# Substitutions in an antibody Fv against a DUF2007 domain-containing protein

Target, a DUF2007 domain-containing protein from Flavobacteriales: MSELVILLQSSYLYEIEIAKSKLASRDIPSYVKNEFVNNVAVFPMSQNYVLVVSENDLEEAKKILEEDDSVDESEML

Starting antibody Fv: VH: QVQLLQSGAELVRPGASVTLSCKASGYTFAKYAIHWVKQTPVRGLDWIGAFLALEDSSASNQKVKGRAILTADKSSSTAYMELRSLTSEDSAVYYCTRNVNIFSLGVWGTGTTVTVSS VL: DVLMTQTPLSLPVSLGGQASISCRSSQSLVQSTLNPPLEWYLQKPGQSPKLLIYKVSNRYSGVPDRFSGSGSGTDFTLKISRVETEDLGVYYCFQGLHPPPTFGGGTKLEIK

Structure prediction before any mutation:
């Protein structure tokens, strides 16, 4: 029973979309919620986008989002 | 090698529009956002907006909303910014830049100088 | 908009010396699950800006370890040890947490 936890909030959908794409390329499922889970640091906007992951994936997902990808990774693997 | 090649200098009249281009190479264009940043000697660096071609998703600074139109052509891997109703306040160097993680702007174009003169 | 205030505006240093640049935000940059997107950029004369430090303290690829970032909340610092001539230029801090993203006004590093 893994719970979904907040990985990222943003007022900008494009940021959430980038994050989701990066996680998907590393086989980590993630889900977009619109203003649904607002129990973390304050985003004052009512149009918050929230990206959630399994709590079991949270630390790995954080690492993936923090990676420097100055080398284009379309050629990975 | 990831590169952003920007169009050449523009000299335009007040009230006109200009379209700046930013041709990307060396990566999967649609998967990354292209941001636009304005630079003047007085104000330094100002974020204008971003466009993500994967989802046709854009965001822009409210200071330029309605005047700055961000688009892209996936088939040519080229991002565009149209600036409308130009004034002398729009004279600046405009950079396109790509994220290297969600927030960080790690790849920069060489800039396009726009001069608005009456 | 979040105001990013840099001090000093101009920073003369000797070659081989140390430089310290302050950046203060008008709003807290706390983020509960990720380090805040507080970054440092260098624009050398005649060049485009370049990313140096992301998420407060992480050096971007190719950035020498004589560059270090630190801070939290509203108060952030970039330190440069053993300053070299290629370090000349204008340093900008940047926040990407609160829309719209904003840059600091810049600190010009000058060699005495």
């Amino acid at each position: 029973m893994s719970e979904l936890v907040i990985l990222l909030q943003s007022s900008y959908l494009y940021e959430i979309e980038i994050a989701k794409s990066k996680l998907a390329s590393r086989d980590i499922p993630s889900y977009v919620k619109n203003e649904f889970v607002n129990n973390v640091a304050v985003f004052p906007m009512s149009q918050n986008y929230v990206l959630v992951v399994s709590e079991n994936d949270l630390e790995e997902a954080k690492k993936i989002l923090e990676e420097d990808d100055s080398v284009d990774e379309s050629e990975m693997l | 090698q990831v590169q952003l090649l920007q169009s050449g200098a523009e000299l335009v009249r007040p009230g006109a529009s200009v379209t700046l281009s930013c041709k990307a190479s060396g990566y999967t264009f649609a998967k990354y956002a292209i941001h636009w940043v304005k630079q003047t000697p007085v104000r330094g660096l100002d974020w204008i907006g971003a466009f993500l071609a994967l989802e046709d998703s854009s965001a822009s600074n409210q200071k330029v909303k309605g005047r700055a139109i961000l688009t892209a052509d996936k088939s040519s891997s080229t991002a565009y910014m149209e600036l409308r109703s130009l004034t002398s306040e729009d004279s600046a160097v405009y950079y396109c830049t790509r994220n290297v993680n969600i927030f960080s702007l790690g790849v920069w174009g060489t800039g396009t100088t726009v001069t608005v003169s009456s | 908009d979040v105001l990013m205030t840099q001090t000093p505006l101009s920073l003369p240093v000797s070659l081989g010396g140390q430089a310290s640049i302050s950046c203060r935000s008008s709003q807290s940059l706390v983020q509960s699950t990720l380090n805040p997107p507080l970054e440092w950029y260098l624009q050398k004369p005649g060049q485009s800006p370049k990313l140096l430090i992301y998420k407060v303290s992480n050096r971007y690829s190719g950035v020498p370890d004589r560059f270090s970032g630190s801070g939290s909340g509203t108060d952030f610092t970039l330190k440069i040890s053993r300053v070299e001539t290629e370090d000349l230029g204008v340093y900008y801090c940047f926040q990407g947490l609160h829309p719209p993203p904003t840059f600091g006004g810049g600190t010009k590093l000058e060699i005495k």

The site spanned the target's Leu7–Leu8 strand, a loop carrying Tyr12, a helix displaying Tyr14, Glu15, Glu17 and Ile18, and a second helix that led from Leu65 and Glu66 into an acidic tail. Numbering runs sequentially along each chain, without an antibody numbering scheme.

All structures and binding outcomes here were computed, and none was measured in an assay. Each variant was compared with the parent sequence, meaning the best design at that point.

## Heavy-chain G26K and F103K, light-chain P100F

Predicted affinity rose with these three substitutions, and the variant became the parent sequence. In CDR-H3, Phe103 had rested against target Leu8 and Glu15, whereas Lys103 formed a salt bridge with Glu15. In CDR-H1, Lys26 lay against target Asp72, which glycine had only grazed. Light-chain Phe100, like the proline, hardly reached target Tyr12. Placing lysines beside carboxylates plausibly helped, although no substitution was tested alone.

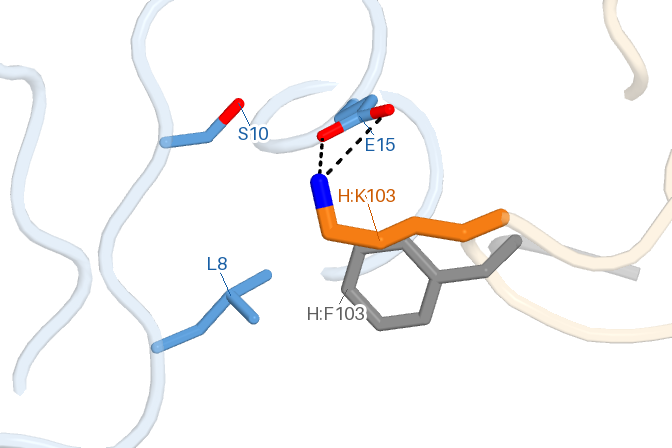
Heavy-chain F103K beside target Leu8, Ser10 and Glu15, with the old side chain in gray, the new one in orange and target residues in blue. The close-ups each come from a single predicted structure, whose polar contacts are dashed; a bond that most other predictions lack is treated as absent in the text.

## Heavy-chain S57T

S57T left predicted affinity about the same and was not adopted. Ser57 in CDR-H2 had hydrogen-bonded to target Glu17 and touched Tyr14. Threonine, which also carries a hydroxyl, kept the hydrogen bond but lost the Tyr14 contact.

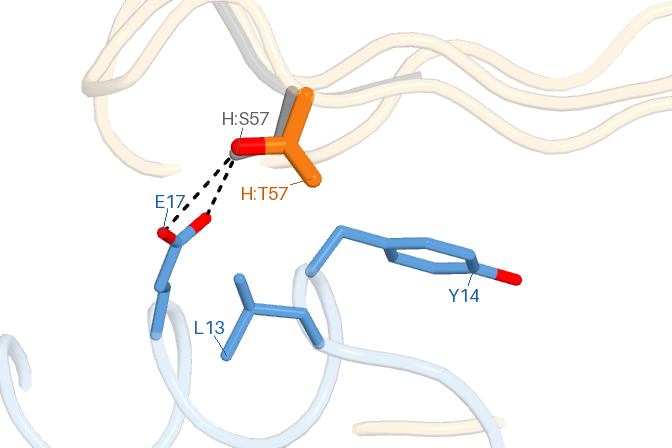
Heavy-chain S57T with target Leu13, Tyr14 and Glu17.

## Light-chain P101L

P101L was expected neither to help nor to hurt, so the parent sequence stayed. Proline and leucine at this CDR-L3 position both sat against target Tyr12, trading one nonpolar contact for another. Elsewhere, heavy-chain Trp47 gained contact with Tyr12 while heavy-chain Lys26 left target Asp72.

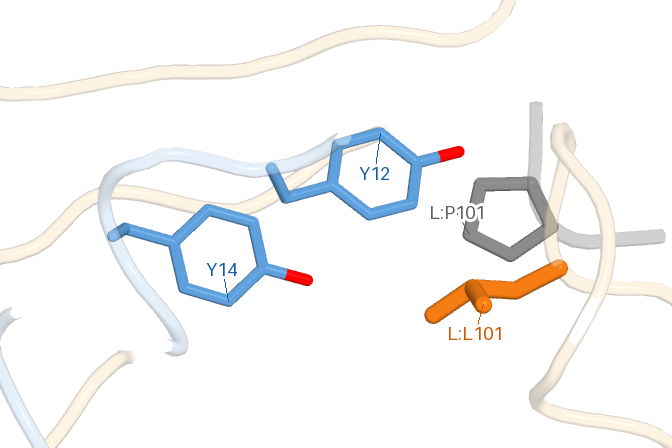
Light-chain P101L with target Tyr12 and Tyr14.

## Heavy-chain S57K and V100Y, light-chain P101S

This combination made little difference to predicted affinity and was set aside. Heavy-chain Lys57 gave up the hydrogen bond to target Glu17 and lay along Leu13 and Tyr14. Heavy-chain Tyr100 pressed against target Asp68 and Ser70, which valine had only brushed. Light-chain Ser101 replaced proline's nonpolar contact with hydrogen bonds to target Tyr12. Gains and losses may have cancelled, or each may have been small.

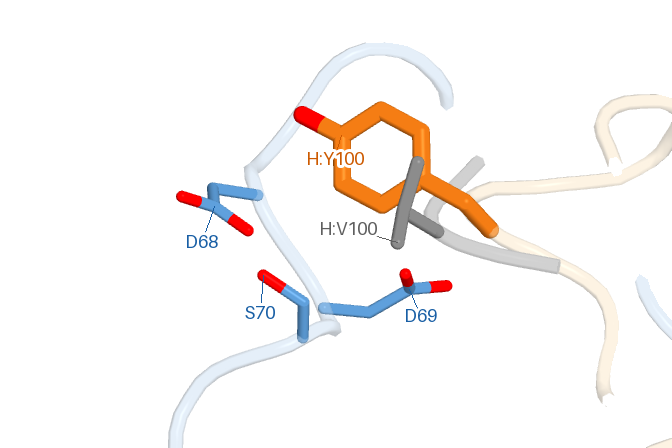
Heavy-chain V100Y with target Asp68, Asp69 and Ser70.

## Light-chain L97Q

L97Q was predicted to stabilize the complex and was carried forward. Neither leucine nor glutamine at this CDR-L3 position made lasting contact with the target, so direct contacts did not explain the gain. In CDR-L1, Thr33 now touched target Glu66 and Leu34 met Leu7 and Leu65, while heavy-chain Ile102 lost Leu65. An indirect effect on how the loops settled is one possibility.

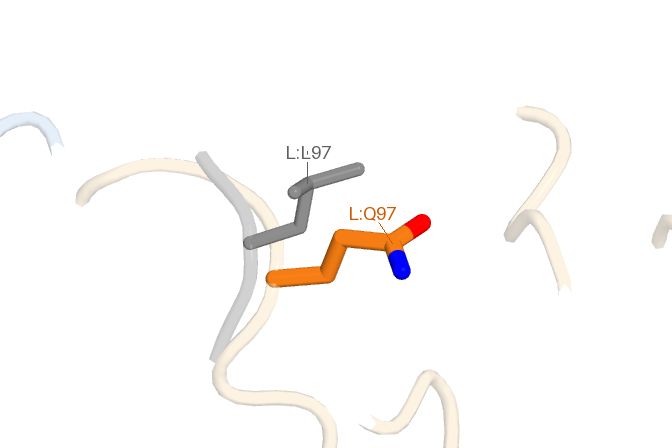
Light-chain L97Q, with no target residue near enough to draw.

## Light-chain L34F, P99H and P101Y

Predicted affinity fell with this trio, and it was dropped. Light-chain Leu34 had nestled against target Leu7 and Leu65, but phenylalanine only skimmed Leu7, Leu8 and Gln9. In CDR-L3, His99 made firmer contact with target Ser11 and Tyr12, and Tyr101 kept Tyr12 while adding a hydrogen bond to Glu15. The weakened hydrophobic contact at position 34 may have outweighed those additions, though blame could not be assigned.

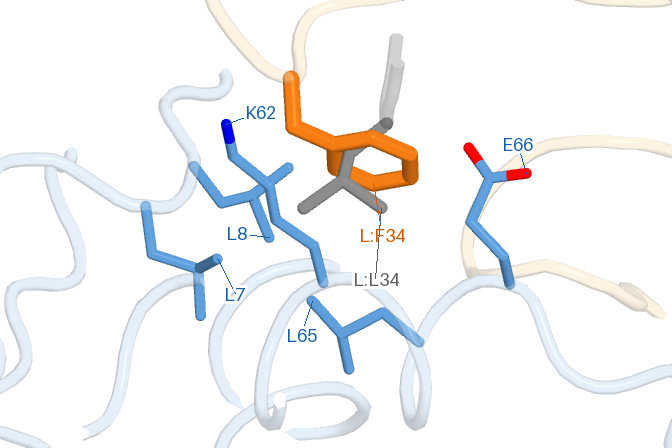
Light-chain L34F with target Leu7, Leu8, Lys62, Leu65 and Glu66.

## Heavy-chain E55M, S57A and N99E

These substitutions were expected to reduce affinity sharply and were discarded. No reliable binding arrangement emerged, so new contacts could not be read. In the parent sequence, heavy-chain Glu55 had sat against the like-charged target Glu17, Ser57 had hydrogen-bonded to it, and Asn99 had lightly touched Ile18. Methionine removed an apparent repulsion, but alanine removed a hydroxyl and Glu99 brought a new negative charge toward an acidic target. The cause remained unresolved.

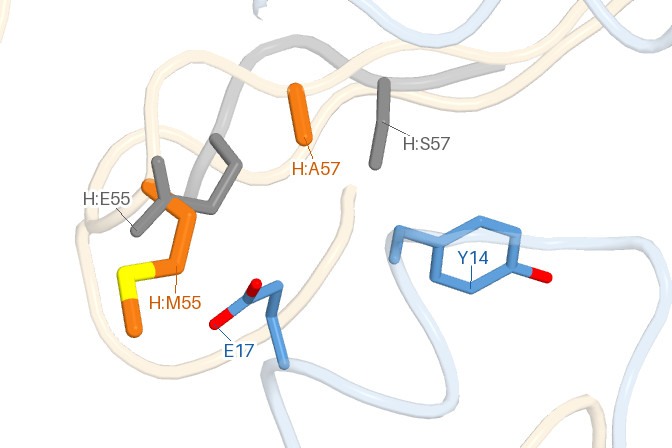
Heavy-chain E55M and S57A with target Tyr14 and Glu17.

## Heavy-chain S57T with light-chain Gln97 in place

On the updated parent sequence, S57T again had no clear effect on predicted affinity and was not kept. Threonine preserved serine's hydrogen bond to target Glu17 and also leaned against that residue. The extra methyl group apparently fitted without adding anything useful.

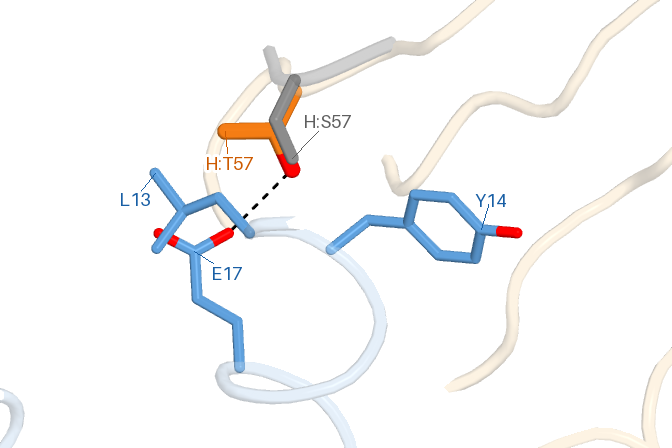
Heavy-chain S57T with target Leu13, Tyr14 and Glu17.

## Heavy-chain L52F, light-chain L34V

The pair was predicted to destabilize the complex severely, leaving the parent sequence in place. Heavy-chain Phe52 in CDR-H2 touched the same target residues as leucine had: Tyr14, Glu17 and Ile18. The shorter light-chain Val34 lost target Leu7 and Leu65 and met Leu8 instead. Both substitutions stayed hydrophobic, which suggested that shape mattered at one or both positions.

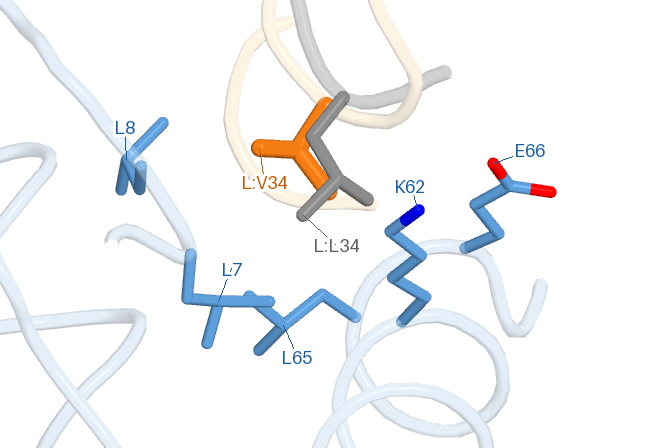
Light-chain L34V with target Leu7, Leu8, Lys62, Leu65 and Glu66.

## Heavy-chain L54F, light-chain P101D

These two were expected to hurt and were not retained. Heavy-chain Leu54 had grazed target Glu17 and Ser21, and phenylalanine held no persistent contact. Light-chain Asp101 stayed against target Tyr12 and added hydrogen bonds to it. However, it put a carboxylate at a position from which tyrosine had reached target Glu15, so charge repulsion may have contributed.

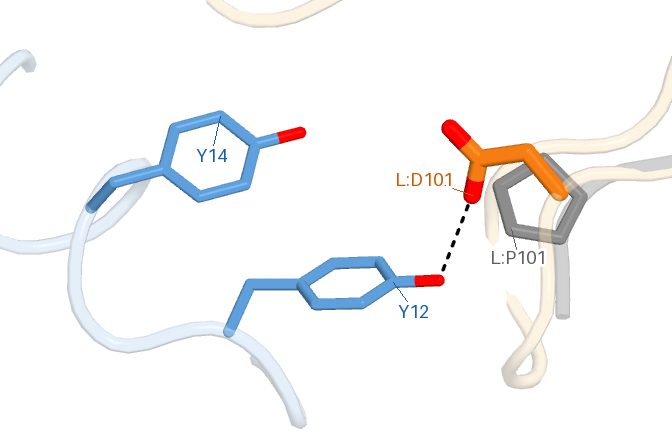
Light-chain P101D with target Tyr12 and Tyr14.

## Heavy-chain L52P

Predicted affinity fell steeply with L52P alone, and the variant was rejected. Leucine had spanned target Tyr14, Glu17 and Ile18, whereas proline reached only Tyr14. Heavy-chain Glu55 also lost contact with target Glu17, and heavy-chain Ala59 with Tyr12. Proline probably covered too little of the helix, and its constrained backbone may have disturbed the rest of CDR-H2.

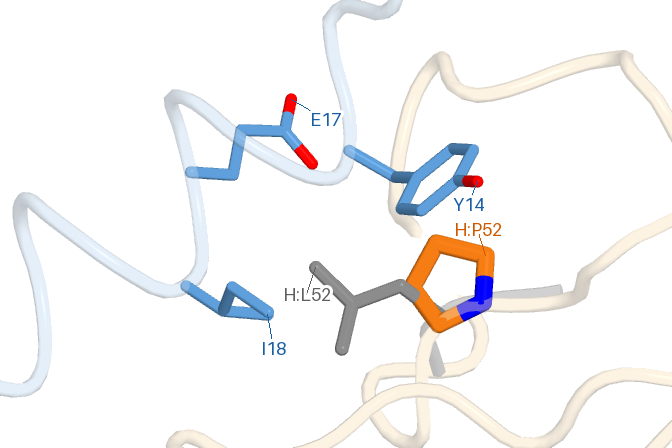
Heavy-chain L52P with target Tyr14, Glu17 and Ile18.

## Heavy-chain S57Y

S57Y was expected to reduce affinity, so serine stayed. Tyrosine abandoned the hydrogen bond to target Glu17 and lay against Leu13 and Tyr14. Lysine had made the same exchange in a variant with no net change, so the lost bond may not have been the whole explanation. A rigid ring may have fitted less well than a flexible, positive side chain, or lysine's companion substitutions may have masked a cost.

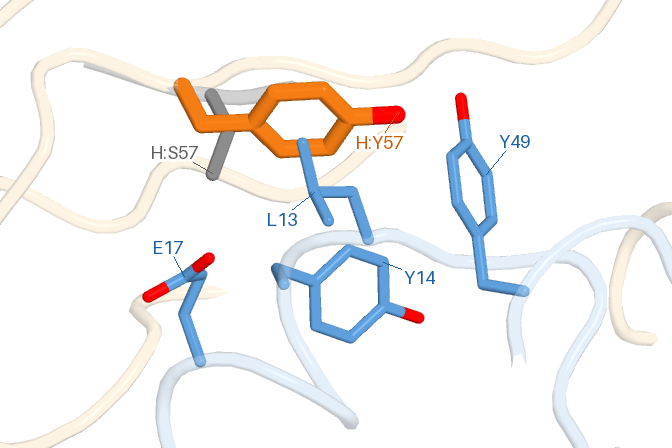
Heavy-chain S57Y with target Leu13, Tyr14, Glu17 and Tyr49.

## Heavy-chain K31R

Predicted affinity held steady with K31R, which was not taken forward. Lys31 in CDR-H1 had only fleeting contact with target Ile18 and Ser21, and arginine extended this to Ser25. Keeping the same charge at a loosely engaged position evidently changed little.

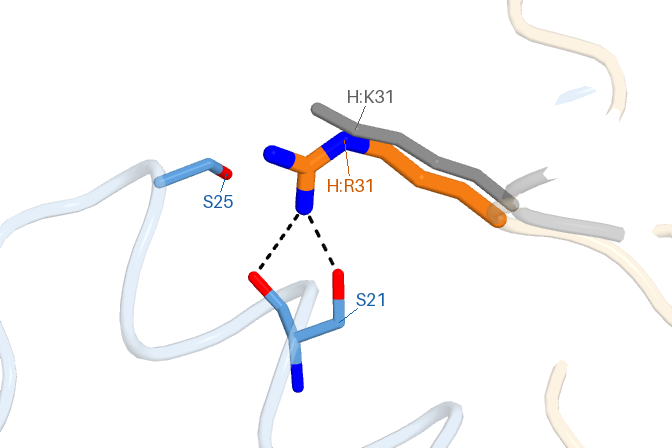
Heavy-chain K31R with target Ser21 and Ser25.

## Light-chain G96K and P101K

The two lysines were expected to enhance affinity, and this variant became the parent sequence. Light-chain Lys101 kept proline's contact with target Tyr12, hydrogen-bonded to it through the backbone, and formed a salt bridge with Glu15. Lys96 just brushed Tyr12, where glycine had made no steady contact. Heavy-chain Arg98 also gained a salt bridge with target Asp69, although heavy-chain Val100 lost its backbone bond there.

Leucine, serine, tyrosine and aspartate at position 101 had all touched Tyr12 in variants without a predicted gain. That pointed toward the charge pairing with Glu15, but Lys96 could have shared the credit.

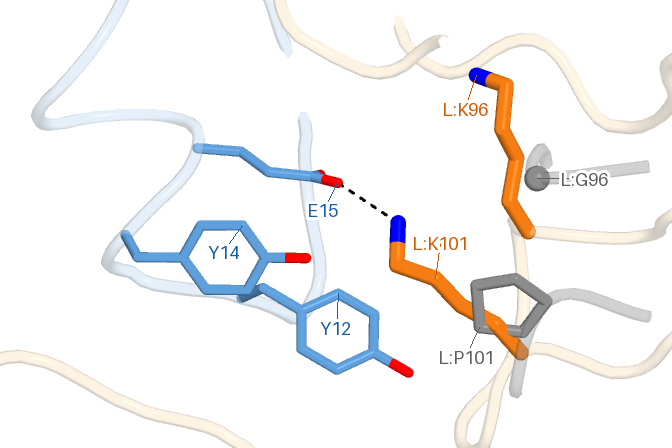
Light-chain P101K and G96K with target Tyr12, Tyr14 and Glu15.

## Heavy-chain Y32H and K103F, light-chain P37R

This set was expected to hurt badly and was not kept. Heavy-chain Lys103 had touched target Leu8, hydrogen-bonded to the Gln9 backbone and paired with Glu15, and restoring phenylalanine lost all of that. Light-chain Arg37 took over the Gln9 and Glu15 bonds from a position where proline had been out of contact. Heavy-chain His32 stayed against target Asp69, as tyrosine had, and added a hydrogen bond.

Meanwhile, heavy-chain Ile102 pulled away from target Glu15 and Ala19. Supplying the salt bridge from another loop apparently could not make up for the altered CDR-H3 fit.

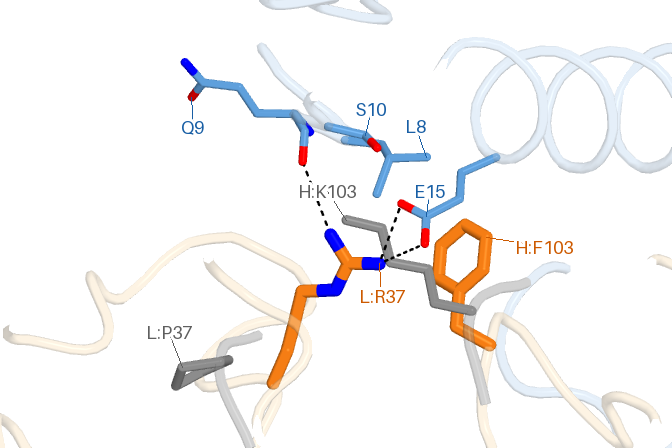
Heavy-chain K103F and light-chain P37R with target Leu8, Gln9, Ser10 and Glu15.

## Light-chain S28D, L34K and Y60D

A large fall in predicted affinity followed these substitutions, and the parent sequence stood. The variant could not be placed on the target with confidence. Light-chain Leu34 had lain against target Ile6 and Leu7, with a backbone hydrogen bond to Gln9. Light-chain Tyr60 had skimmed target Asp68 and Ser70, and Ser28 had no regular partner. A charge against the hydrophobic strand and an aspartate near the acidic tail were both plausible liabilities.

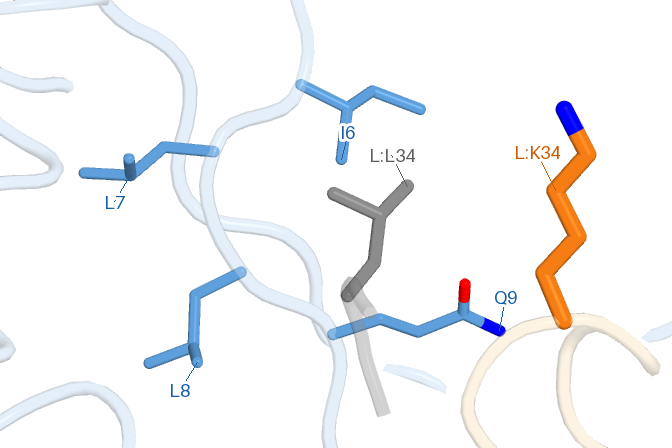
Light-chain L34K, laid onto the earlier design's pose, with target Ile6, Leu7, Leu8 and Gln9.

## The final design and what the target wants

The best design carried heavy-chain G26K and F103K with light-chain G96K, L97Q, P100F and P101K. Its predicted binding was far better than that of the starting Fv, and its interface was modelled with confidence.

Final sequence: VH: QVQLLQSGAELVRPGASVTLSCKASKYTFAKYAIHWVKQTPVRGLDWIGAFLALEDSSASNQKVKGRAILTADKSSSTAYMELRSLTSEDSAVYYCTRNVNIKSLGVWGTGTTVTVSS VL: DVLMTQTPLSLPVSLGGQASISCRSSQSLVQSTLNPPLEWYLQKPGQSPKLLIYKVSNRYSGVPDRFSGSGSGTDFTLKISRVETEDLGVYYCFQKQHPFKTFGGGTKLEIK

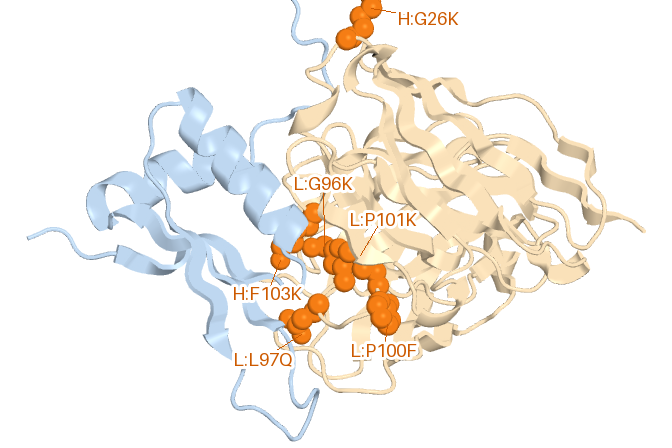
The whole final complex, with the target in pale blue, the binder in pale orange and side chains that differ from the start as orange spheres.

The predictions favored positive side chains within reach of the target's carboxylates. Heavy-chain Lys103 and light-chain Lys101 paired with Glu15, heavy-chain Arg98 with Asp69, heavy-chain Lys26 with Asp72, and light-chain Lys55 with Glu66. The added lysines arrived in combinations, so their individual contributions remained uncertain.

They also favored well-fitted nonpolar contacts: heavy-chain Leu52 across target Tyr14 and Ile18, heavy-chain Ile102 against Ala19 and Leu65, heavy-chain Trp47 beside Tyr12, and light-chain Leu34 on Ile6 and Leu7. A small hydroxyl side chain suited heavy-chain position 57, facing target Glu17. Glutamine was preferred to leucine at light-chain position 97, despite lying outside direct contact.

The clearest things to avoid were proline at heavy-chain position 52 and tyrosine at heavy-chain position 57. Every variant that replaced light-chain Leu34 or introduced an acidic residue also lost predicted affinity, though always alongside other substitutions.